Minibinder design against dynein light chain roadblock

The target is dynein light chain roadblock from Euplotidae.

Target sequence: MNKIEETWNRINTHKGVEGIIIIDSMGSAIKTTMDQNKTIEYGSLVNQFCEKAILCIKSLHEEEEIVFIRIRSQNKNEIMIAPTEDYTLIVVQNPSEEAS

Starting binder sequence: DEKFEDKYDGDPEEFIALIFELLILILADLDDDKLEKRVDKSSNDRAVLYLFALTESNIDKGDYKNARKYLEQLEERIDPDDEKVKKLRKKVEN

Predicted starting complex, target first:
């Protein structure tokens, strides 16, 4: 198993993970664990959110770049986003029924 | 020294590190010239990400001269005791 597949599987089996999506700079999903509708929905919404978040940080701290975004909603559901100029990695985690 | 929240919500530092590990591996597929330009244009934290990718890319190509060069630049920017840096050091010293 190559290094990408190993790391992908470790994330995918982490507690509460429902999905992993990688989008390229053009917004196209290059790899996903989710169905096509969810992949497009998360990719589109995250791309729009990241655009606003980048502008927000630049307005407040001109010399800073976004490294990681963590959106927590109710029930400790999270969307974790690692944006770069070339790829954006999206991880969806809903840990409401987890056991240790 | 486990925090209650970290333990029961998942371990965010370890999990986030896995996320970045995957990102680094994906970025390593980009050309060295493109990654070097990213390093030059980026904040320190972003440059570290691209230097990890450059080091991984050159290890994968068997270009250990360049892998060591980028690793040295990486070691100038982050904690030398970082686990990922130490793993890369072992790879390039083989």
């Amino acid at each position: 198993m190559n290094k990408i597949e190993e790391t992908w599987n470790r994330i995918n089996t982490h507690k509460g993970v429902e999905g992993i999506i990688i989008i390229d700079s053009m917004g196209s999903a290059i790899k996903t664990t989710m169905d096509q509708n969810k992949t497009i929905e998360y990719g589109s919404l995250v791309n729009q959110f990241c655009e606003k978040a980048i502008l927000c940080i630049k307005s407040l701290h001109e010399e800073e770049e976004i490294v990681f975004i963590r959106i927590r909603s109710q029930n400790k559901n999270e969307i974790m986003i690692a944006p770069t100029e070339d790829y954006t990695l999206i991880v969806v985690q809903n840990p409401s029924e987890e056991a240790s | 020294d486990e925090k209650f929240e970290d333990k029961y919500d998942g371990d965010p530092e370890e999990f986030i590190a896995l996320i970045f590990e995957l990102l680094i591996l994906i970025l390593a597929d980009l050309d060295d010239d493109k990654l070097e330009k990213r390093v030059d244009k980026s904040s320190n934290d972003r440059a570290v990400l691209y230097l990890f990718a450059l080091t991984e890319s050159n290890i994968d190509k068997g270009d250990y001269k360049n892998a060591r060069k980028y690793l040295e630049q990486l070691e100038e920017r982050i904690d030398p005791d970082d686990e990922k840096v130490k793993k890369l050091r072992k790879k390039v010293e083989n």

All structures and binding effects described here are computed, not measured.

The first variant makes the binder substitutions Y8Q and I26V. Y8, in helix 1, has no steady target contact, while I26, in helix 2, packs against target I22 and Y87. In silico, the pair should raise affinity, and it becomes the working design. V26 keeps the same partners and Q8 stays off the target, so the contacts explain neither the gain nor which substitution supplies it.

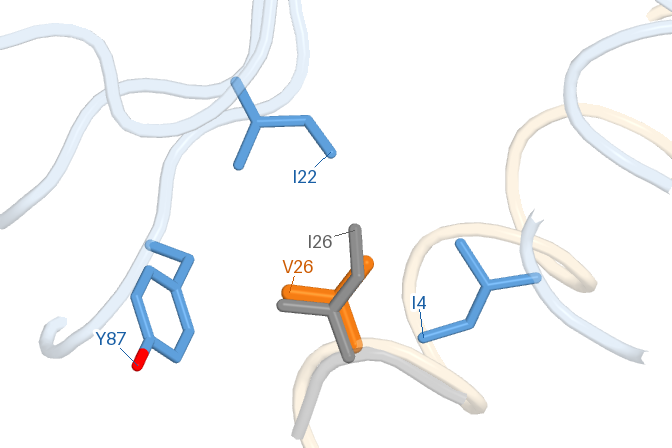
I26V beside target I4, I22 and Y87, with the old side chain gray, the new one orange and target residues blue. These views use one predicted model apiece and draw its polar contacts as dashes; the description keeps to bonds found in a majority of the models.

The next variant combines L18D and S43G. L18, in helix 2, lies against target T7, R10 and I11, and the loop residue S43 hydrogen-bonds to target E65. Under these substitutions, predicted binding is essentially unaffected, and neither is kept. D18 leaves T7 but forms a salt bridge with R10, which may offset the lost hydrophobic packing. G43 retains the backbone hydrogen bond to E65.

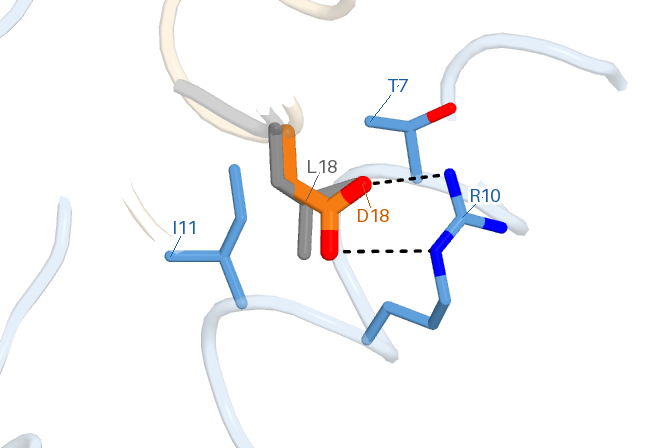
L18D with target T7, R10 and I11.

D31S changes a loop residue with no steady target contact. It comes with R46K in helix 4, where the arginine touches target T84, forms a salt bridge with E65 and hydrogen-bonds to the backbone of I66 and P83. With both, the modelled binder holds the target about as firmly, so the working design stands. S31 stays clear, and K46 keeps the backbone bonds without the salt bridge, suggesting that the bridge is dispensable.

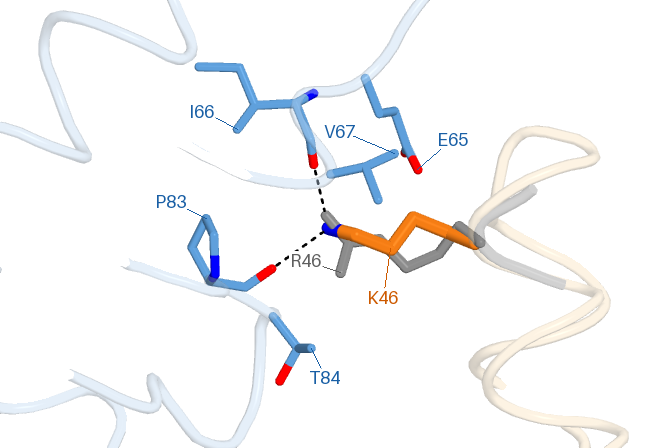
R46K with target E65, I66, V67, P83 and T84.

F15M is paired with D45N. F15, in helix 2, rests on target I11, H14, V17, M80 and V91, while D45, in helix 4, only grazes target V67. In silico, the pair should leave affinity about the same, and it is not adopted. M15 loses I11 and V91, and N45 has no steady contact. Flexible, hydrophobic methionine apparently covers enough of this largely nonpolar patch.

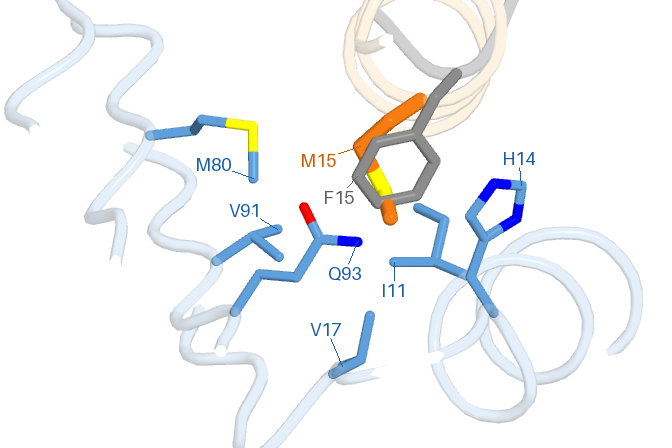
F15M with target I11, H14, V17, M80, V91 and Q93.

I16T and V26P both fall in helix 2, where I16 packs against target F68 and V26 against target I22 and Y87. Under this pair, predicted binding is far worse, and both are dropped. The model finds no reliable bound arrangement. Proline may disrupt the main binding helix, and threonine offers F68 less hydrophobic surface, but their effects cannot be separated.

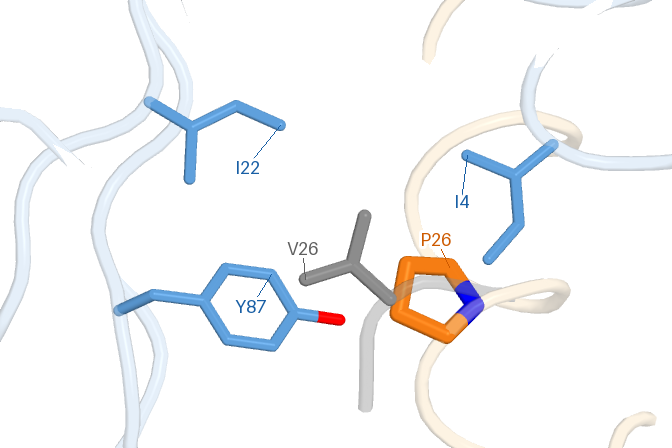
V26P with target I4, I22 and Y87.

I16V shortens the same neighbor of target F68, and S42N alters a loop residue that brushes target E65. With these, the binder is predicted to hold the target far less firmly, and the variant is discarded. V16 still reaches F68, while N42 has no steady contact. Farther away, binder V26, L30 and R38 lose their packing on target Y87, D86 and E85, respectively. The binder may sit differently, though the local changes do not explain so large a drop.

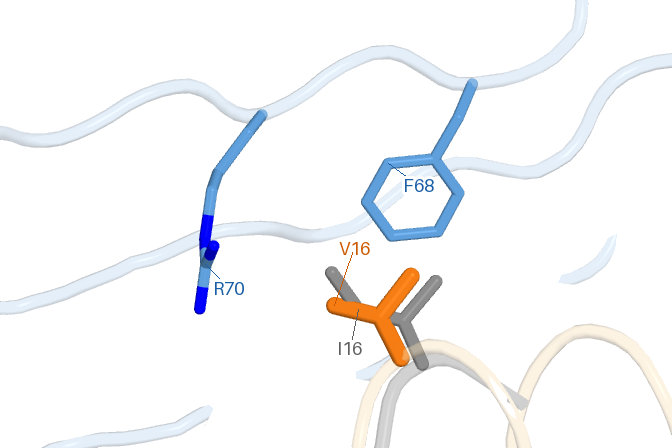
I16V with target F68 and R70.

R46K returns, this time with E14S. Binder E14, in helix 2, has no steady target contact, while R46 engages target E65, I66, P83 and T84. In silico, the pair should make little difference to affinity, and the working design is unchanged. S14 makes no steady contact either. K46 packs against E65 and V67 and again keeps the backbone hydrogen bonds, which lysine seems to supply adequately.

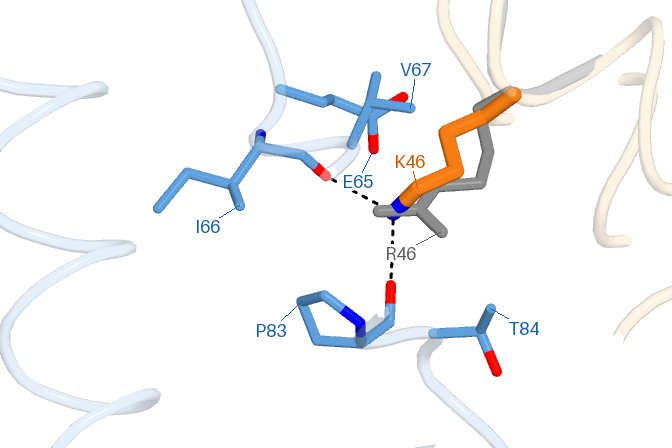
R46K among target E65, I66, V67, P83 and T84.

L18V and L22M change the part of helix 2 facing the target's N-terminal helix. L18 touches target T7, R10 and I11, and L22 nestles among target I4, T7, W8, I11 and L89. Under these substitutions, computed binding is much the same, and neither is carried forward. V18 loses T7, but M22 retains all of leucine's partners, probably because it is similar in size and hydrophobicity.

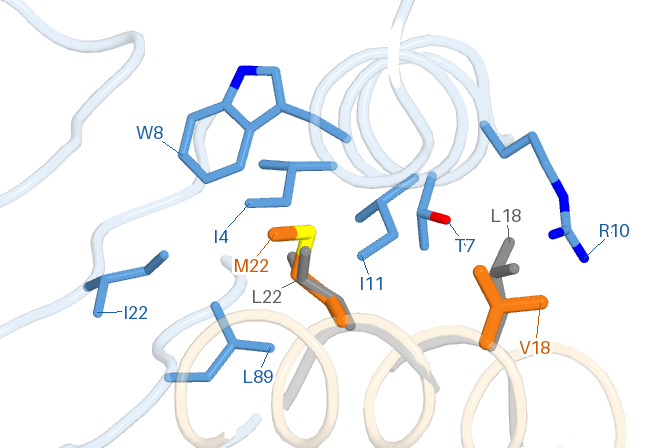
L22M and L18V with target I4, T7, W8, R10, I11, I22 and L89.

E21Q, in helix 2, neutralizes a residue lying against target T7. Alongside it, R46H replaces the arginine that meets target E65, I66, P83 and T84. With both, the modelled binder holds on about as firmly, and the working design stays. Q21 still touches T7. The shorter H46 hydrogen-bonds to E65 and the P83 backbone, which may compensate for losing the salt bridge and the I66 bond.

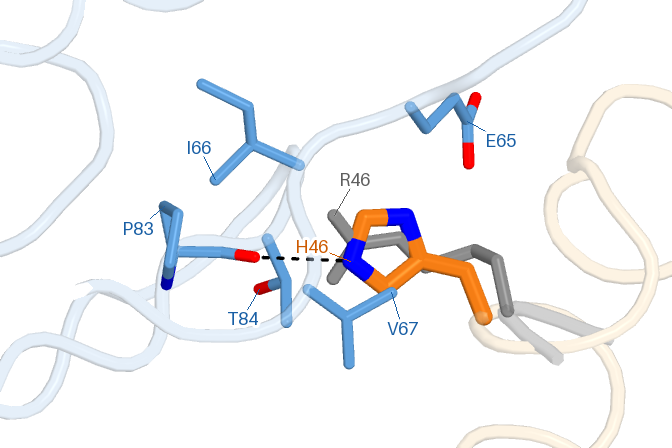
R46H with target E65, I66, V67, P83 and T84.

F20E and E21Y alter neighbors in helix 2. F20 covers target V67, F68 and A82, and E21 touches target T7. In silico, the pair should not appreciably alter affinity, and it is set aside. E20 keeps only F68, and Y21 has no steady contact. This tolerance of a charge beside a hydrophobic patch is surprising. New packing by binder I19 on target I11, and by binder L23 on target A82 and Y87, may compensate.

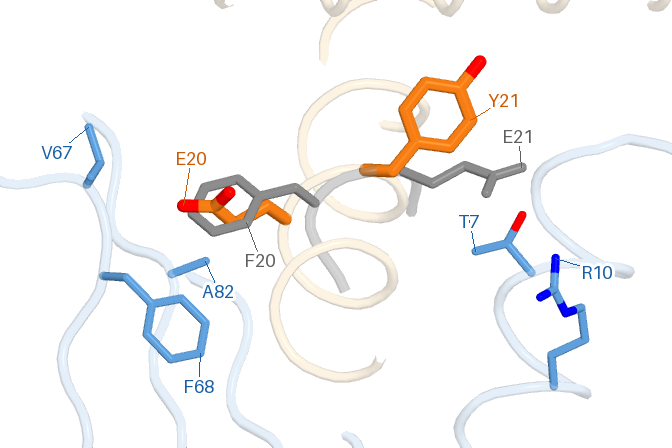
F20E and E21Y with target T7, R10, V67, F68 and A82.

I19V is combined with L49P. I19, in helix 2, sits against target F68, M80, L89 and V91, while L49, in helix 4, has only glancing contact with target T84. Under this pair, predicted binding is much worse, and neither is kept. V19 no longer reaches F68 or M80, and P49 packs against T84. Poorer filling of the hydrophobic site, a proline-distorted helix, or both could be responsible.

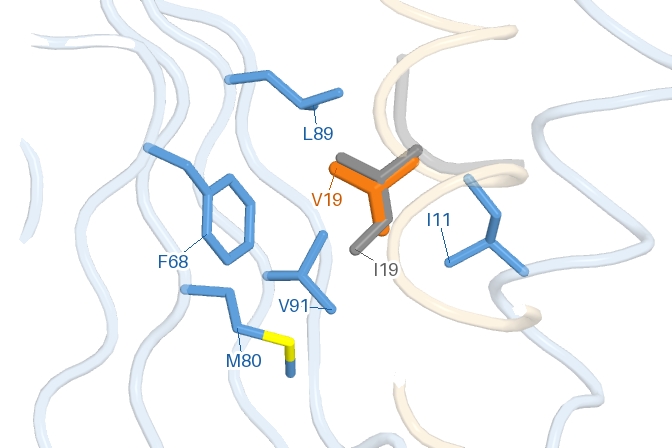
I19V with target I11, F68, M80, L89 and V91.

The next substitutions are L27R and K91H. L27, in helix 2, lightly touches target T84, D86 and Y87, and K91, in helix 6, lies near the like-charged target K3. With these, the binder is expected to hold the target far less firmly, and both are dropped. H91 has no steady contact. R27 presses against T84 and Y87, while binder V26, L30 and R38 lose packing on target Y87, D86 and E85. The long, charged arginine may crowd this region, although it is not tested alone.

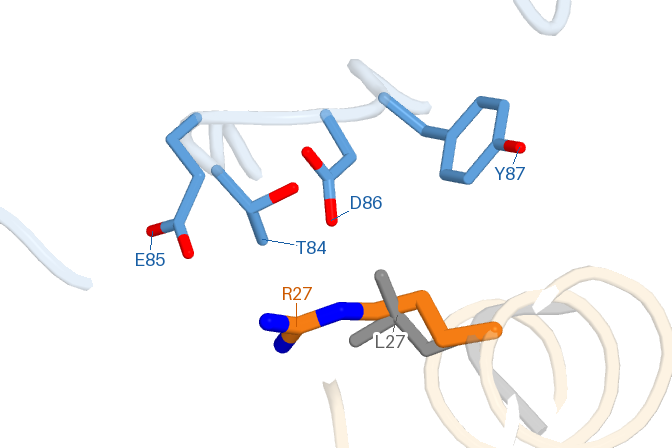
L27R with target T84, E85, D86 and Y87.

K41F, in helix 3, replaces a residue that grazes target E65. Y50F, in helix 4, removes the hydroxyl from a residue at the fringe of target T84, E85 and D86. In silico, the pair should lower affinity sharply, and it is not adopted. No dependable complex emerges, and such faint original contacts do not explain why. Losing polar groups beside this acidic surface is one possibility.

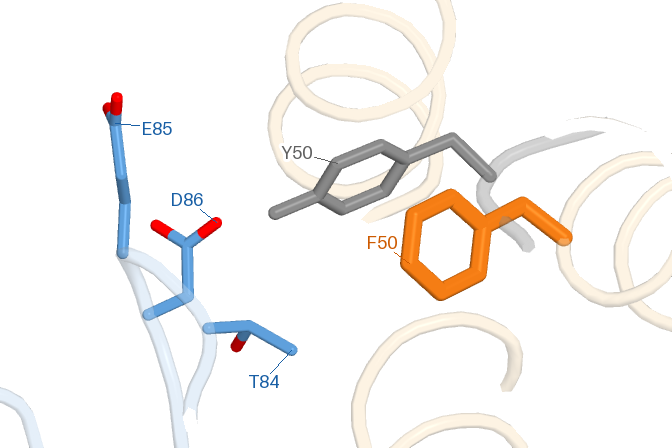
Y50F laid onto the earlier design's pose, with target T84, E85 and D86.

F15Y and L25K both lie in helix 2. F15 contacts target I11, H14, V17, M80 and V91, and L25 packs against target K3 and I4. Under these substitutions, predicted binding is worse, so the working design stands. Y15 hydrogen-bonds to target Q93 but leaves I11 and V91. K25 adds target T7 while placing a positive charge beside K3, whose salt bridge with binder E56 disappears. Either substitution could be costly.

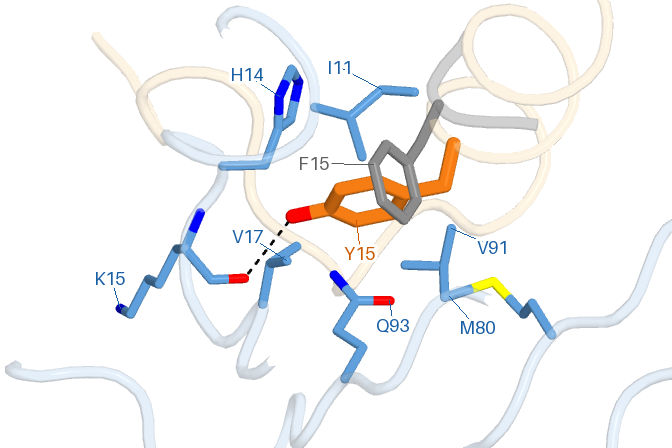
F15Y with target I11, H14, K15, V17, M80, V91 and Q93.

F15Y is then paired with L25M, starting from the same F15 patch and the L25 contacts with target K3 and I4. With these, the modelled binder holds the target less firmly, and the variant is discarded. M25 adds T7 without a charge, and Y15 again exchanges I11 and V91 for Q93. Since M15 loses those contacts without an evident penalty, tyrosine's polar hydroxyl is the likelier problem, though losing L25 could also explain both results.

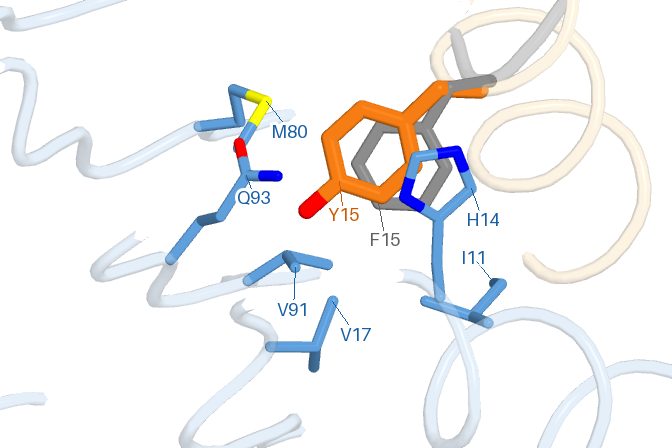
F15Y with target I11, H14, V17, M80, V91 and Q93.

S42R enlarges the loop residue that brushes target E65, and D60Q, in helix 4, removes a salt-bridge partner of target K3. In silico, the pair should greatly lower affinity, and neither is kept. No binding arrangement is predicted with confidence. The lost charge pair may matter, but S42N also appears in a much weaker variant, so this loop may need a small residue.

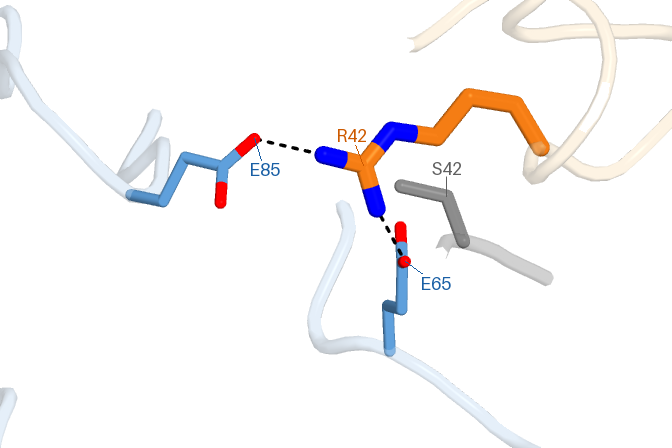
S42R with target E65 and E85.

S43G and R46H now come together. Binder S43 packs against and hydrogen-bonds to target E65, while R46 engages target E65, I66, P83 and T84. Under this pair, predicted binding is better, and it becomes the working design. G43 keeps its backbone bond to E65. H46 bonds to the P83 backbone and to E65, now through a backbone hydrogen bond as well, and binder D45 settles against target V67. Neither substitution gives a gain in its earlier pairing, so glycine may let the loop adjust to the shorter histidine.

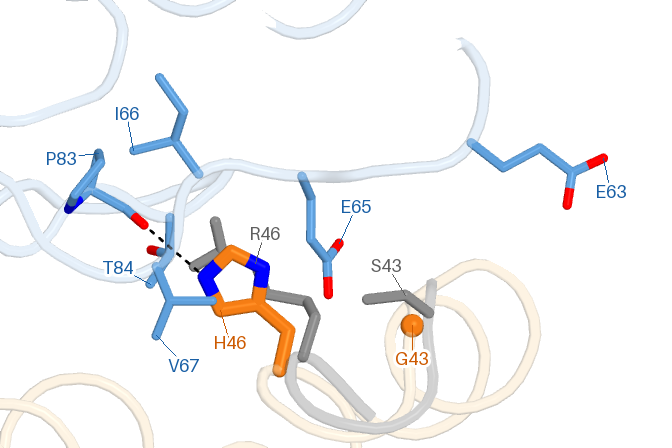
R46H and S43G with target E63, E65, I66, V67, P83 and T84.

E21I changes the helix 2 residue against target T7, and K91E reverses the helix 6 charge near target K3. With both, the binder is predicted to hold the target about as firmly, and the working design remains. I21 still packs against T7, while E91 scarcely reaches K3, perhaps too distant for the charge reversal to help.

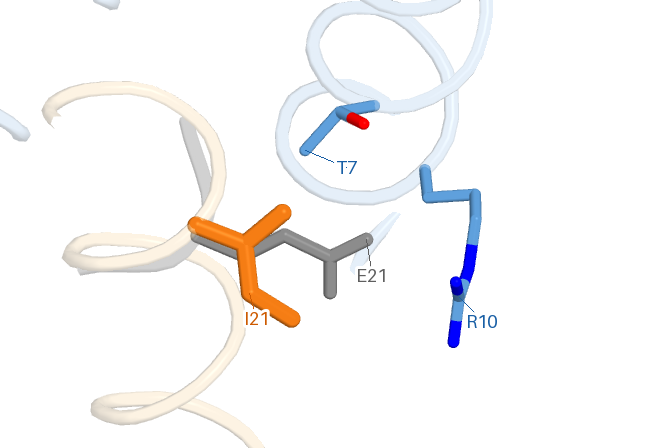
E21I with target T7 and R10.

The best design overall carries Y8Q, I26V, S43G and R46H. It has a confidently modelled interface and is predicted to bind better than the starting design.

Final binder sequence: DEKFEDKQDGDPEEFIALIFELLILVLADLDDDKLEKRVDKSGNDHAVLYLFALTESNIDKGDYKNARKYLEQLEERIDPDDEKVKKLRKKVEN

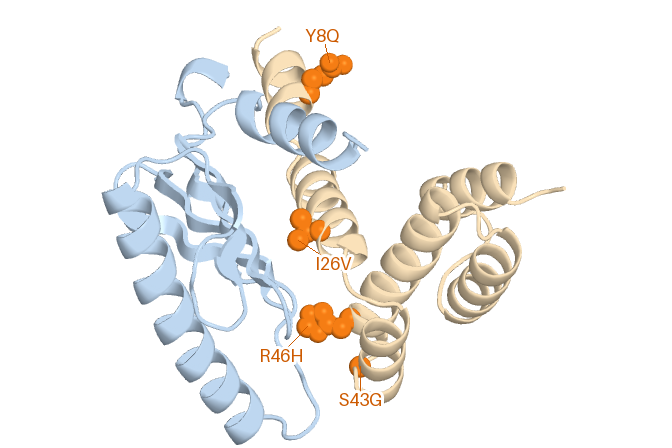
The final complex, with the target pale blue, the binder pale orange and side chains that differ from the start as orange spheres.

The predictions favor an unbroken helix 2 presenting hydrophobic side chains to the target's N-terminal helix and strands. Binder F15, I16, I19, L22, L23, L25 and V26 form this face, covering target residues including I4, W8, I11, F68, M80, Y87, L89 and V91. Methionine appears acceptable at binder positions 15 and 22, while 16 and 19 are best left as isoleucine. Positions 18, 20 and 21 tolerate varied chemistry.

Around this core, the predictions favor G43 with H46, hydrogen-bonding to target E65 and, through H46, the P83 backbone. The best design also keeps binder K34 and R38 against target D86, and binder E56 and D60 against target K3. Helical prolines, larger residues at 42, Y15, R27, Q60 and the F41/F50 pair are best avoided, although each substitution is tested only alongside another.